# Redesigning a Minibinder Against a Mixed Polar and Aromatic Site on a Glycosyl Hydrolase

## The chemical problem

The target was a glycosyl hydrolase from the PVC group of bacteria, and the sequence shown may be one domain of it. The site offers no single dominant chemistry. An exposed tryptophan and its neighbors invite nonpolar contact, but they sit among histidines, asparagines, basic side chains and a lone glutamate. A binder must therefore cover greasy surface without leaving polar groups unsatisfied.

The structures and the outcomes reported here were all computed, not measured, and would need experiments to confirm them.

Target sequence: MKKLLLTIFIVLAPALCAEGRDWVTLYNGKDLTGWQTTGNWLPQKDGSLLIKPRKGEKGWQRYSAYLWSKKKYKDFVLHVEYKYPPKGNSGVHFRVGDLKNPVNTGIEAQVLDSYGKKKMGHHDHGGIIRTVGASKNMSKKAGEWNTMILTCKGHHLKVQLNGEQIVDIHLDKTPMKDRPLEGHIGLQDHGEPNNLHFRNIKIKEL

Starting binder, a 70-residue minibinder: MTLEELQAMTEAEFQALMDVIHDKLKPAFRAQLKAEGKDPDNQTGDDKDEFKVLFNDVQVFYNKLWEAGQ

Predicted starting complex, target first:
Amino acid sequence: MKKLLLTIFIVLAPALCAEGRDWVTLYNGKDLTGWQTTGNWLPQKDGSLLIKPRKGEKGWQRYSAYLWSKKKYKDFVLHVEYKYPPKGNSGVHFRVGDLKNPVNTGIEAQVLDSYGKKKMGHHDHGGIIRTVGASKNMSKKAGEWNTMILTCKGHHLKVQLNGEQIVDIHLDKTPMKDRPLEGHIGLQDHGEPNNLHFRNIKIKEL
Amino acid sequence: MTLEELQAMTEAEFQALMDVIHDKLKPAFRAQLKAEGKDPDNQTGDDKDEFKVLFNDVQVFYNKLWEAGQ
Repeated sequence: MKKLLLTIFIVLAPALCAEGRDWVTLYNGKDLTGWQTTGNWLPQKDGSLLIKPRKGEKGWQRYSAYLWSKKKYKDFVLHVEYKYPPKGNSGVHFRVGDLKNPVNTGIEAQVLDSYGKKKMGHHDHGGIIRTVGASKNMSKKAGEWNTMILTCKGHHLKVQLNGEQIVDIHLDKTPMKDRPLEGHIGLQDHGEPNNLHFRNIKIKEL
Repeated sequence: MTLEELQAMTEAEFQALMDVIHDKLKPAFRAQLKAEGKDPDNQTGDDKDEFKVLFNDVQVFYNKLWEAGQ
């Protein structure tokens, strides 16, 4: 009886482990291999990545300063961890077709210190810009790590923030309906004084 | 500024021009919001998007002209 149950468990476990082997590390913890940017993105000794805009570098409009993946992605699960300062602002960009026109050729999931905010619009943490706000404010305090998981399959977009699903939409029913189904991944440089740390940036293509 | 002057810019000079244009357009947009009876310090998401799209379109237009001279 016990030996048979153990045998069944072992057979099922290999199948589950095989599915987990599809994750690919996007940030290697050491340098910017696989990325392109003009921004001040600084690998840290602890394996995190710091965006520290240089003096005078202000605003979101400096697209070449974002951290852009060299590879394009179609269907995926993206895992990103980040830590913002008080009032810190950034964004997770995905399916970006033209790196010089991300506003009109890509999609943005908002990163913003929204801790304690009662009503969540599409420019608040976890919102999809120009589309929908997070259903629930799952923001951590400034200085604490947040985990965002984006799942894109065709037009189906799901977002989890800190263990809770906060977005579940079909992009073809939104203003994002004509965005590319394949494109770059990006992390936003929002300019001074937005110094954020990122870590554990990994992707599973579906 | 002439098209020749624009097209002769380095990438750093072009970005500085875009930053100057941004800094001029943002106060004008904020004044328009105030004229509409809105609070420029408490913008809706739609108002934020309107400015973002406006400036992005300006930037794309100028970038196309600048790249043609590179």

In the starting model, most contacts came from the binder's third helix. Its Phe55 covered target Trp60 and Gln61, its Lys52 paired with target Glu108, and its Asn56 hydrogen-bonded to target Tyr63 and Asn101. The second helix contributed His22, which lay against Gln61.

Each step changed the best design so far, called the reference.

## 1. p.His22Ala

This change was on the binder's second helix, where His22 rested against target Gln61. Alanine keeps only a single methyl group there.

The change was disfavored by the calculation, and the reference stayed as it was. The variant's placement on the target was not reliable enough to read new contacts. The likely reason is lost side-chain surface over Gln61.

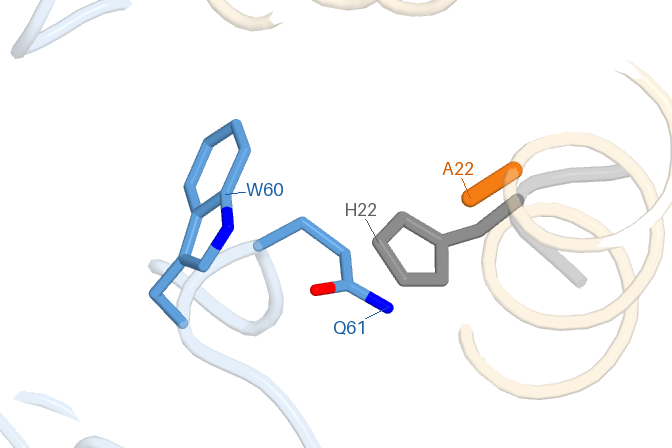
Close-up of p.His22Ala with target Trp60 and Gln61; the old side chain is gray, the new one orange and the target's residues blue. These views use one predicted model apiece and draw its polar contacts as dashes; the text counts only contacts that most of the models share.

## 2. p.Val60Ala

Val60 sits on the third helix, and its side chain touched target Asn101. The change kept the position nonpolar but made it smaller.

The change was predicted to be damaging, so Val60 was retained. Again the model gave no dependable view of the altered interface. A plausible explanation is that alanine is too small to keep valine's contact with Asn101.

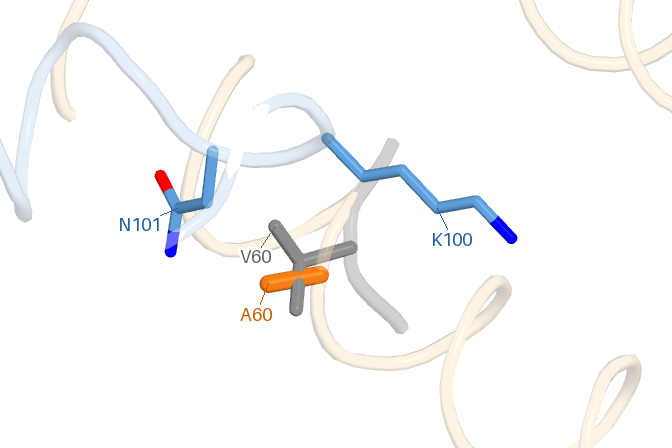
Close-up of p.Val60Ala with target Lys100 and Asn101.

## 3. p.Asn63Glu + p.Glu67Asp

Both changes fell near the end of the third helix, close to target Lys100. Asn63 made only marginal contact with that lysine, while Glu67 formed a salt bridge with it. Together the changes added one acid and shortened another.

The pair was predicted to diminish binding, and neither change was kept. The variant's pose was uncertain, so the fate of the salt bridge is unknown. The shorter aspartate may reach Lys100 less well, but the two changes were not separated and neither can be blamed alone.

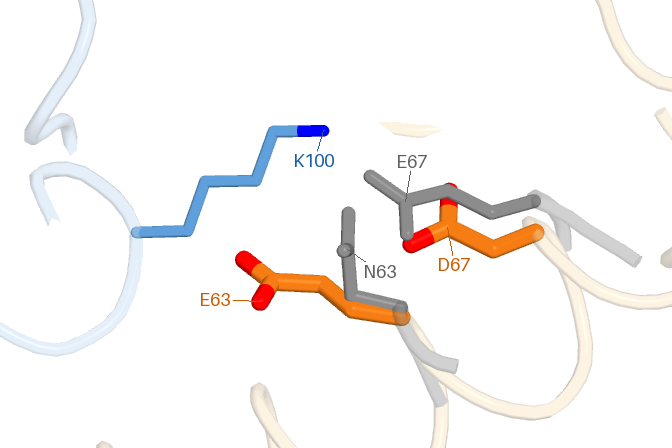
Close-up of p.Asn63Glu + p.Glu67Asp, laid onto the earlier design's pose, with target Lys100.

## 4. p.Asp49Leu

On the third helix, Asp49 hydrogen-bonded to target His123 and also lay against target Arg130. Leucine is similar in size but has neither charge nor hydrogen-bonding ability in its side chain.

The modelled interaction got weaker, and the reference kept Asp49. No trustworthy contacts could be assigned to the leucine. Losing a negative charge beside the basic Arg130 probably contributed.

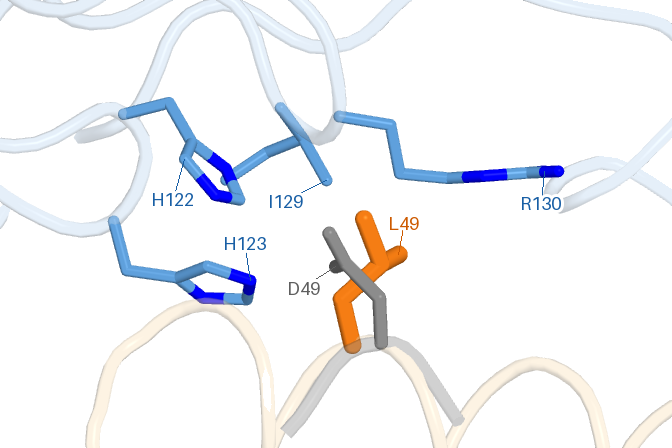
Close-up of p.Asp49Leu, laid onto the earlier design's pose, with target His122, His123, Ile129 and Arg130.

## 5. p.Lys48Gly

Lys48, next to Asp49 on the third helix, laid its long side chain against target His123. Glycine has no side chain beyond a hydrogen.

This change was disfavored by the calculation and was not carried forward. The new interface could not be resolved with confidence. The probable cause is that glycine has nothing with which to replace lysine's contact with His123.

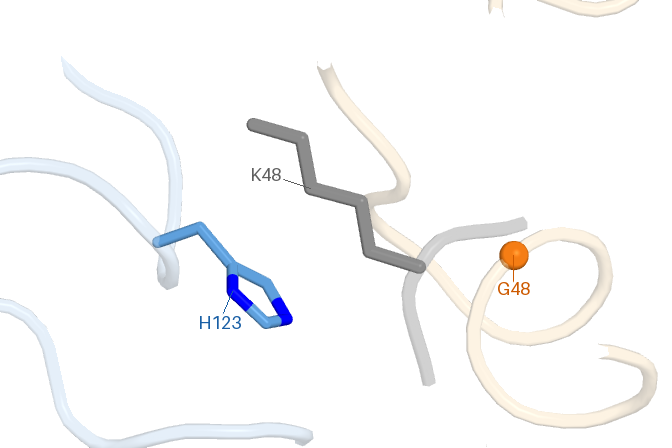
Close-up of p.Lys48Gly, laid onto the earlier design's pose, with target His123.

## 6. p.Asn63Arg

This change returned to position 63 on the third helix, where Asn63 only grazed target Lys100. It placed a long, positively charged side chain near a lysine.

The change was predicted to be advantageous, and Arg63 became part of the reference. In the model, Arg63 lay along Lys100 despite the like charges. Elsewhere, binder Asp46 gained a hydrogen bond to target His122, and the Gln59 side chain gained one to the backbone of Lys100. Arginine's greater length may offer contact that asparagine could not, at some cost in repulsion.

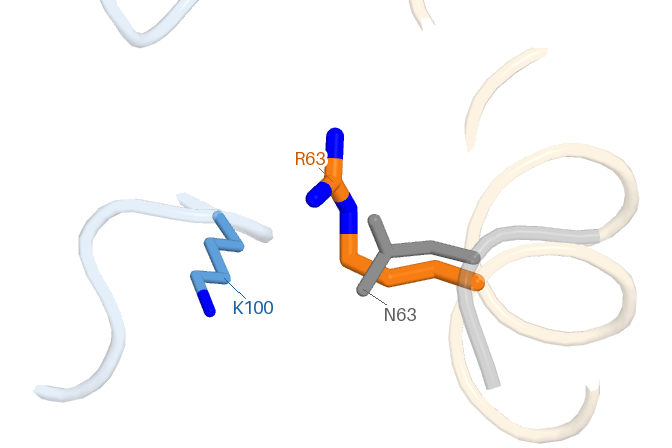
Close-up of p.Asn63Arg with target Lys100.

## 7. p.Asp46Glu

Asp46 lies early in the third helix and, in the new reference, hydrogen-bonded to target His122. Glutamate carries the same charge on a side chain one carbon longer.

The calculation disfavored the change, and Asp46 stayed. The glutamate's position was not modelled confidently. Since charge was conserved, the added length is the likelier problem, perhaps because it disturbed the hydrogen bond to His122.

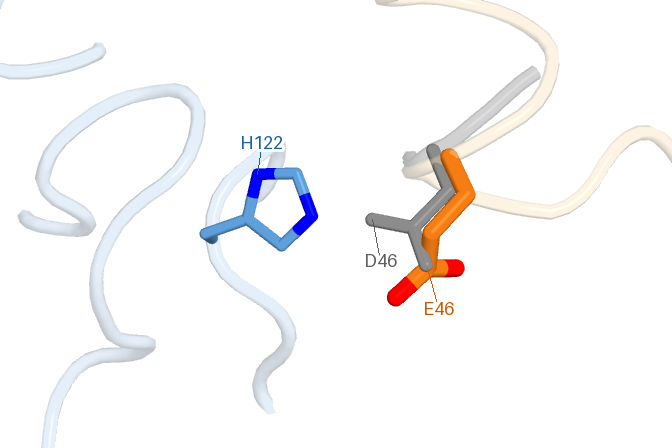
Close-up of p.Asp46Glu with target His122.

## 8. p.His22Tyr + p.Asp57Asn

The first change put a larger aromatic ring on the second helix, where His22 touched target Gln61. The second replaced an acid with its neutral amide on the third helix, where Asp57 by then had only slight contact with target Asn104.

The pair was predicted to boost binding by a large margin, and both changes entered the reference. Tyr22 spread over target Gly59, Trp60 and Gln61, while Asn57 hydrogen-bonded to Asn104. Binder Lys52 gained contact with Val103 and a salt bridge with Glu108, and Val53 reached Arg130. There were losses too: the hydrogen bonds from Asp46 and the Gly45 backbone to the target histidines, and Asp49's packing against His123. Tyrosine's larger aromatic surface suits Trp60, but the credit cannot be divided between the two changes.

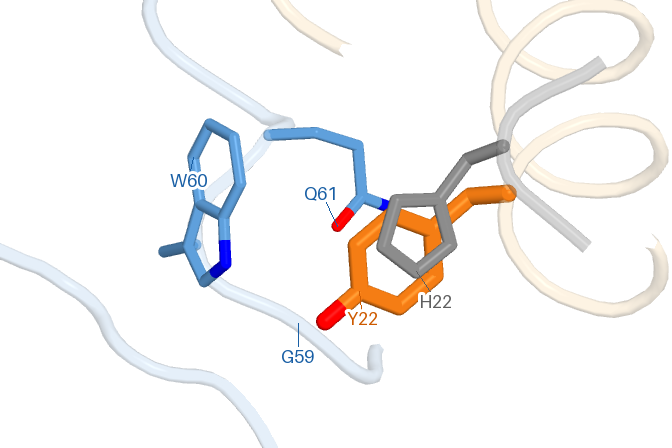
Close-up of p.His22Tyr, one of this step's two changes, with target Gly59, Trp60 and Gln61.

## 9. p.Gln59Met

Gln59, on the third helix, used its side chain to hydrogen-bond to the backbone of target Gln61. Methionine is of similar length but nonpolar.

The change was predicted to be damaging, and Gln59 was kept. Met59 made only fleeting contact with target Tyr63 and Lys100. Asp49 regained its packing on His123, but Lys52 lost Val103, Val53 lost Arg130, and Asn56 lost its hydrogen bond to Asn101. The simplest reading is that methionine could not replace glutamine's hydrogen bond.

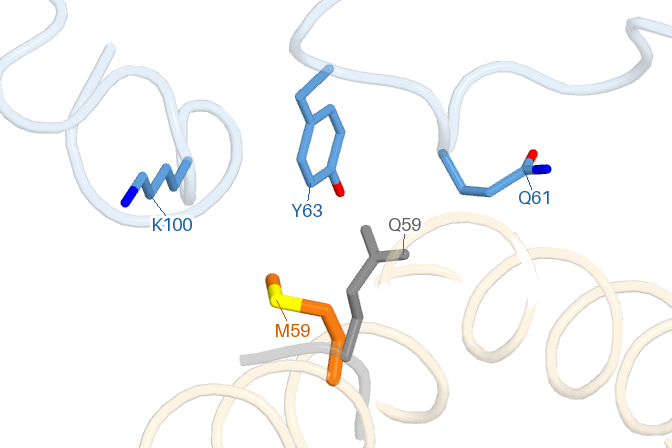
Close-up of p.Gln59Met with target Gln61, Tyr63 and Lys100.

## 10. p.Asp49Gln

Position 49 was changed again, this time to a polar but uncharged residue. In the reference, Asp49 hydrogen-bonded to target His123 and touched Arg130.

The modelled interaction became much weaker, and the aspartate remained. The glutamine's contacts could not be read reliably. Glutamine can still hydrogen-bond, so the result, like that for leucine, is consistent with a need for negative charge near Arg130.

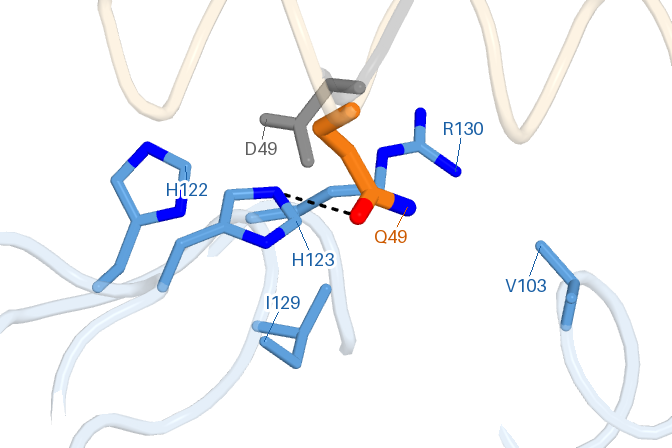
Close-up of p.Asp49Gln with target Val103, His122, His123, Ile129 and Arg130.

## 11. p.Phe55Leu

Phe55 sits mid-interface on the third helix, covering target Trp60 and Gln61. Leucine preserves the nonpolar character but is smaller and lacks the ring.

The change was strongly disfavored by the calculation, so the reference retained Phe55. No confident placement emerged for the variant. Leucine's shorter side chain may cover too little of Trp60 and Gln61.

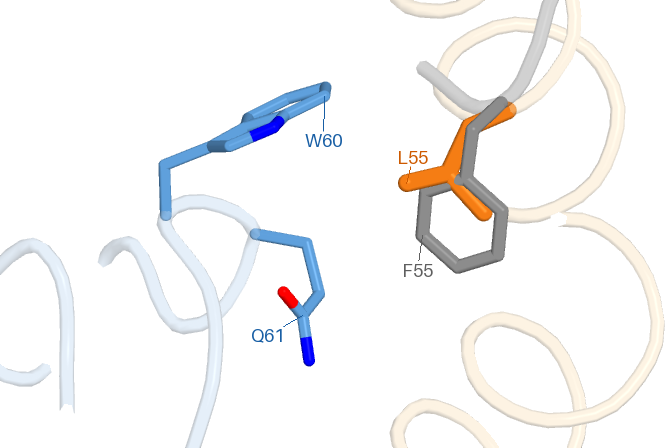
Close-up of p.Phe55Leu with target Trp60 and Gln61.

## 12. p.Phe55Met + p.Gln59Tyr

Two nearby positions on the third helix changed together. Phe55 covered target Trp60 and Gln61, and the Gln59 side chain hydrogen-bonded to the backbone of Gln61.

The combination was predicted to diminish binding severely, and neither change was adopted. Met55 still covered Trp60 and Gln61, and its backbone hydrogen-bonded to Gln61. Tyr59 lay against Gln61 and Tyr63. Binder Gln15 and Glu67 also gained contacts, but Asp19 lost its hydrogen bond to Gln61, and Tyr22 lost Gly59 and Gln61. The loss of Gln59's hydrogen bond may have mattered, though this step alone cannot separate the two changes.

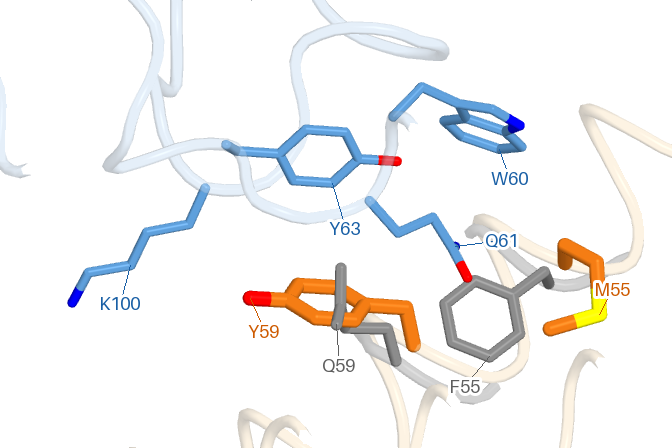
Close-up of p.Phe55Met + p.Gln59Tyr with target Trp60, Gln61, Tyr63 and Lys100.

## 13. p.Gln59Phe

Here position 59 changed by itself, with Phe55 in place. The glutamine side chain's hydrogen bond to the backbone of target Gln61 was again at stake.

The calculation disfavored phenylalanine, and the reference did not move. Phe59 packed against target Tyr63, and binder Gln15 touched Arg62, but Tyr22 lost Gly59 and Val53 lost Arg130. Aromatic contact with Tyr63 apparently did not repay the missing hydrogen bond.

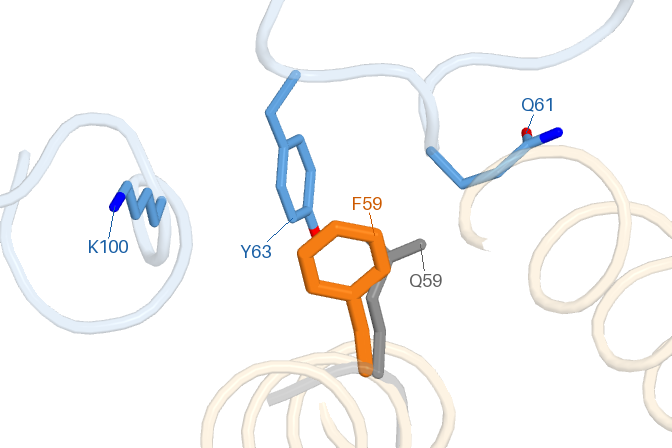
Close-up of p.Gln59Phe with target Gln61, Tyr63 and Lys100.

## 14. p.Asn57His

Asn57, on the third helix, hydrogen-bonded to target Asn104. Histidine is also polar, but its ring is bulkier.

The change was predicted to be highly damaging, and Asn57 stayed. The model did not settle on a dependable interface. Histidine's greater bulk may not suit the space beside Asn104.

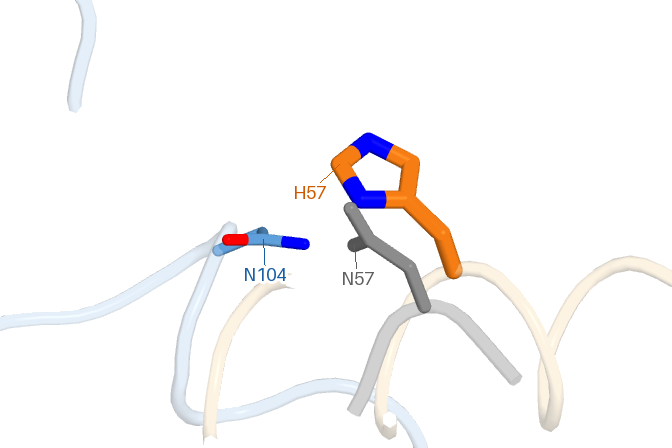
Close-up of p.Asn57His with target Asn104.

## 15. p.Phe55Met

This step tested methionine at position 55 while Gln59 was left intact. Phe55 covered target Trp60 and Gln61 from the third helix.

The change was favored by the calculation, and Met55 joined the reference. It touched the same two target residues as phenylalanine had. Lys52 additionally reached Ile129, and Gln59 packed against Gln61. Methionine's flexible, unbranched chain may let neighboring residues settle better, but the contacts explain the gain only in part.

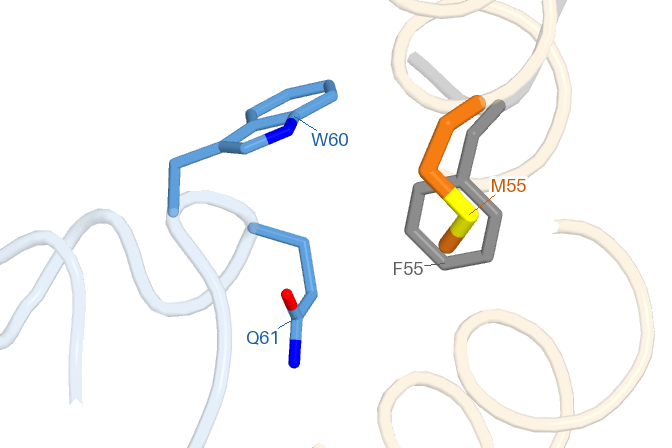
Close-up of p.Phe55Met with target Trp60 and Gln61.

## 16. p.Asp46Glu

The same change as in step 7 was made in the newer reference, where Asp46 barely met target His122 and no longer hydrogen-bonded to it.

This time the change was predicted to be tolerated, with essentially no effect, and Asp46 was kept. Glu46 had the same marginal contact with His122. With no hydrogen bond to lose, the extra length probably mattered little.

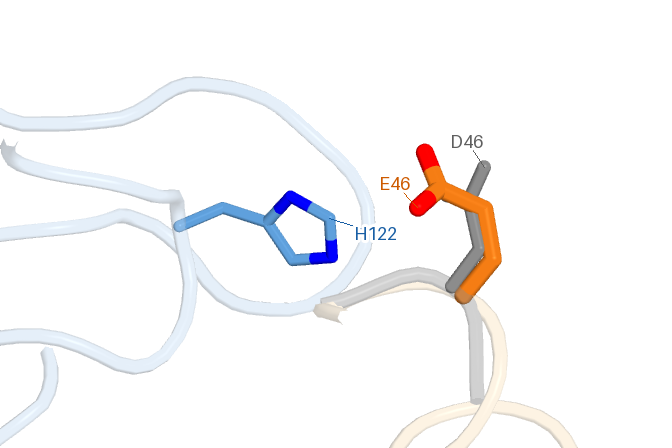
Close-up of p.Asp46Glu with target His122.

## The best design

The overall best was the reference from step 15, carrying p.His22Tyr, p.Phe55Met, p.Asp57Asn and p.Asn63Arg. Its predicted binding was far better than the starting design's, and its interface was modelled with confidence.

Best binder sequence: MTLEELQAMTEAEFQALMDVIYDKLKPAFRAQLKAEGKDPDNQTGDDKDEFKVLMNNVQVFYRKLWEAGQ

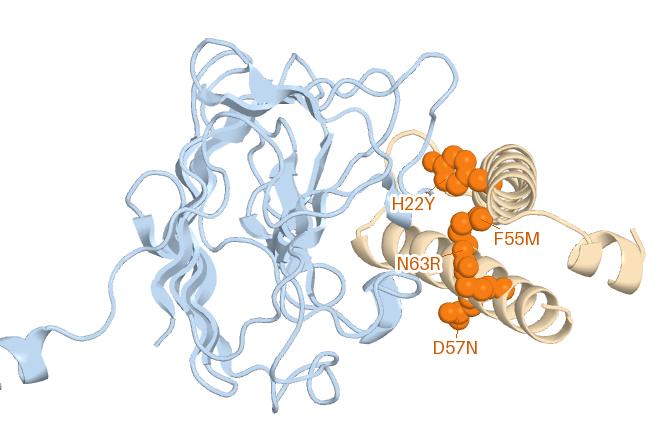
The whole final complex, with the target pale blue, the binder pale orange, and the side chains that differ from the start shown as orange spheres.

## What this target wants from a binder

The predictions favor broad nonpolar cover over target Trp60 and Gln61, supplied by binder positions 22 and 55. Position 22 disfavored alanine and carried tyrosine in the best design, although tyrosine was tested only alongside p.Asp57Asn. Position 55 favored methionine over phenylalanine and strongly disfavored leucine, so being nonpolar is not enough.

Around that patch, polar matching appears to matter. Position 59 favors glutamine, whose side chain hydrogen-bonds to the backbone of Gln61; methionine and phenylalanine were both disfavored, as was tyrosine in combination. Position 49 favors aspartate near His123 and Arg130, and neutral replacements are best avoided. Position 57 favors asparagine over histidine beside Asn104, while its advantage over aspartate was never isolated.

At the edges, position 63 favors a long arginine along Lys100 despite the like charge. Glutamate there was tested only with a second change, so it remains unresolved. Positions 48 and 60 favor keeping lysine and valine over glycine and alanine. Position 46 disfavored glutamate when aspartate hydrogen-bonded to His122, but tolerated it once that bond was absent. Lys52, near Glu108, and Asn56, near Tyr63 and Asn101, make suitable contacts in the model but were never varied, so their importance is inferred rather than tested.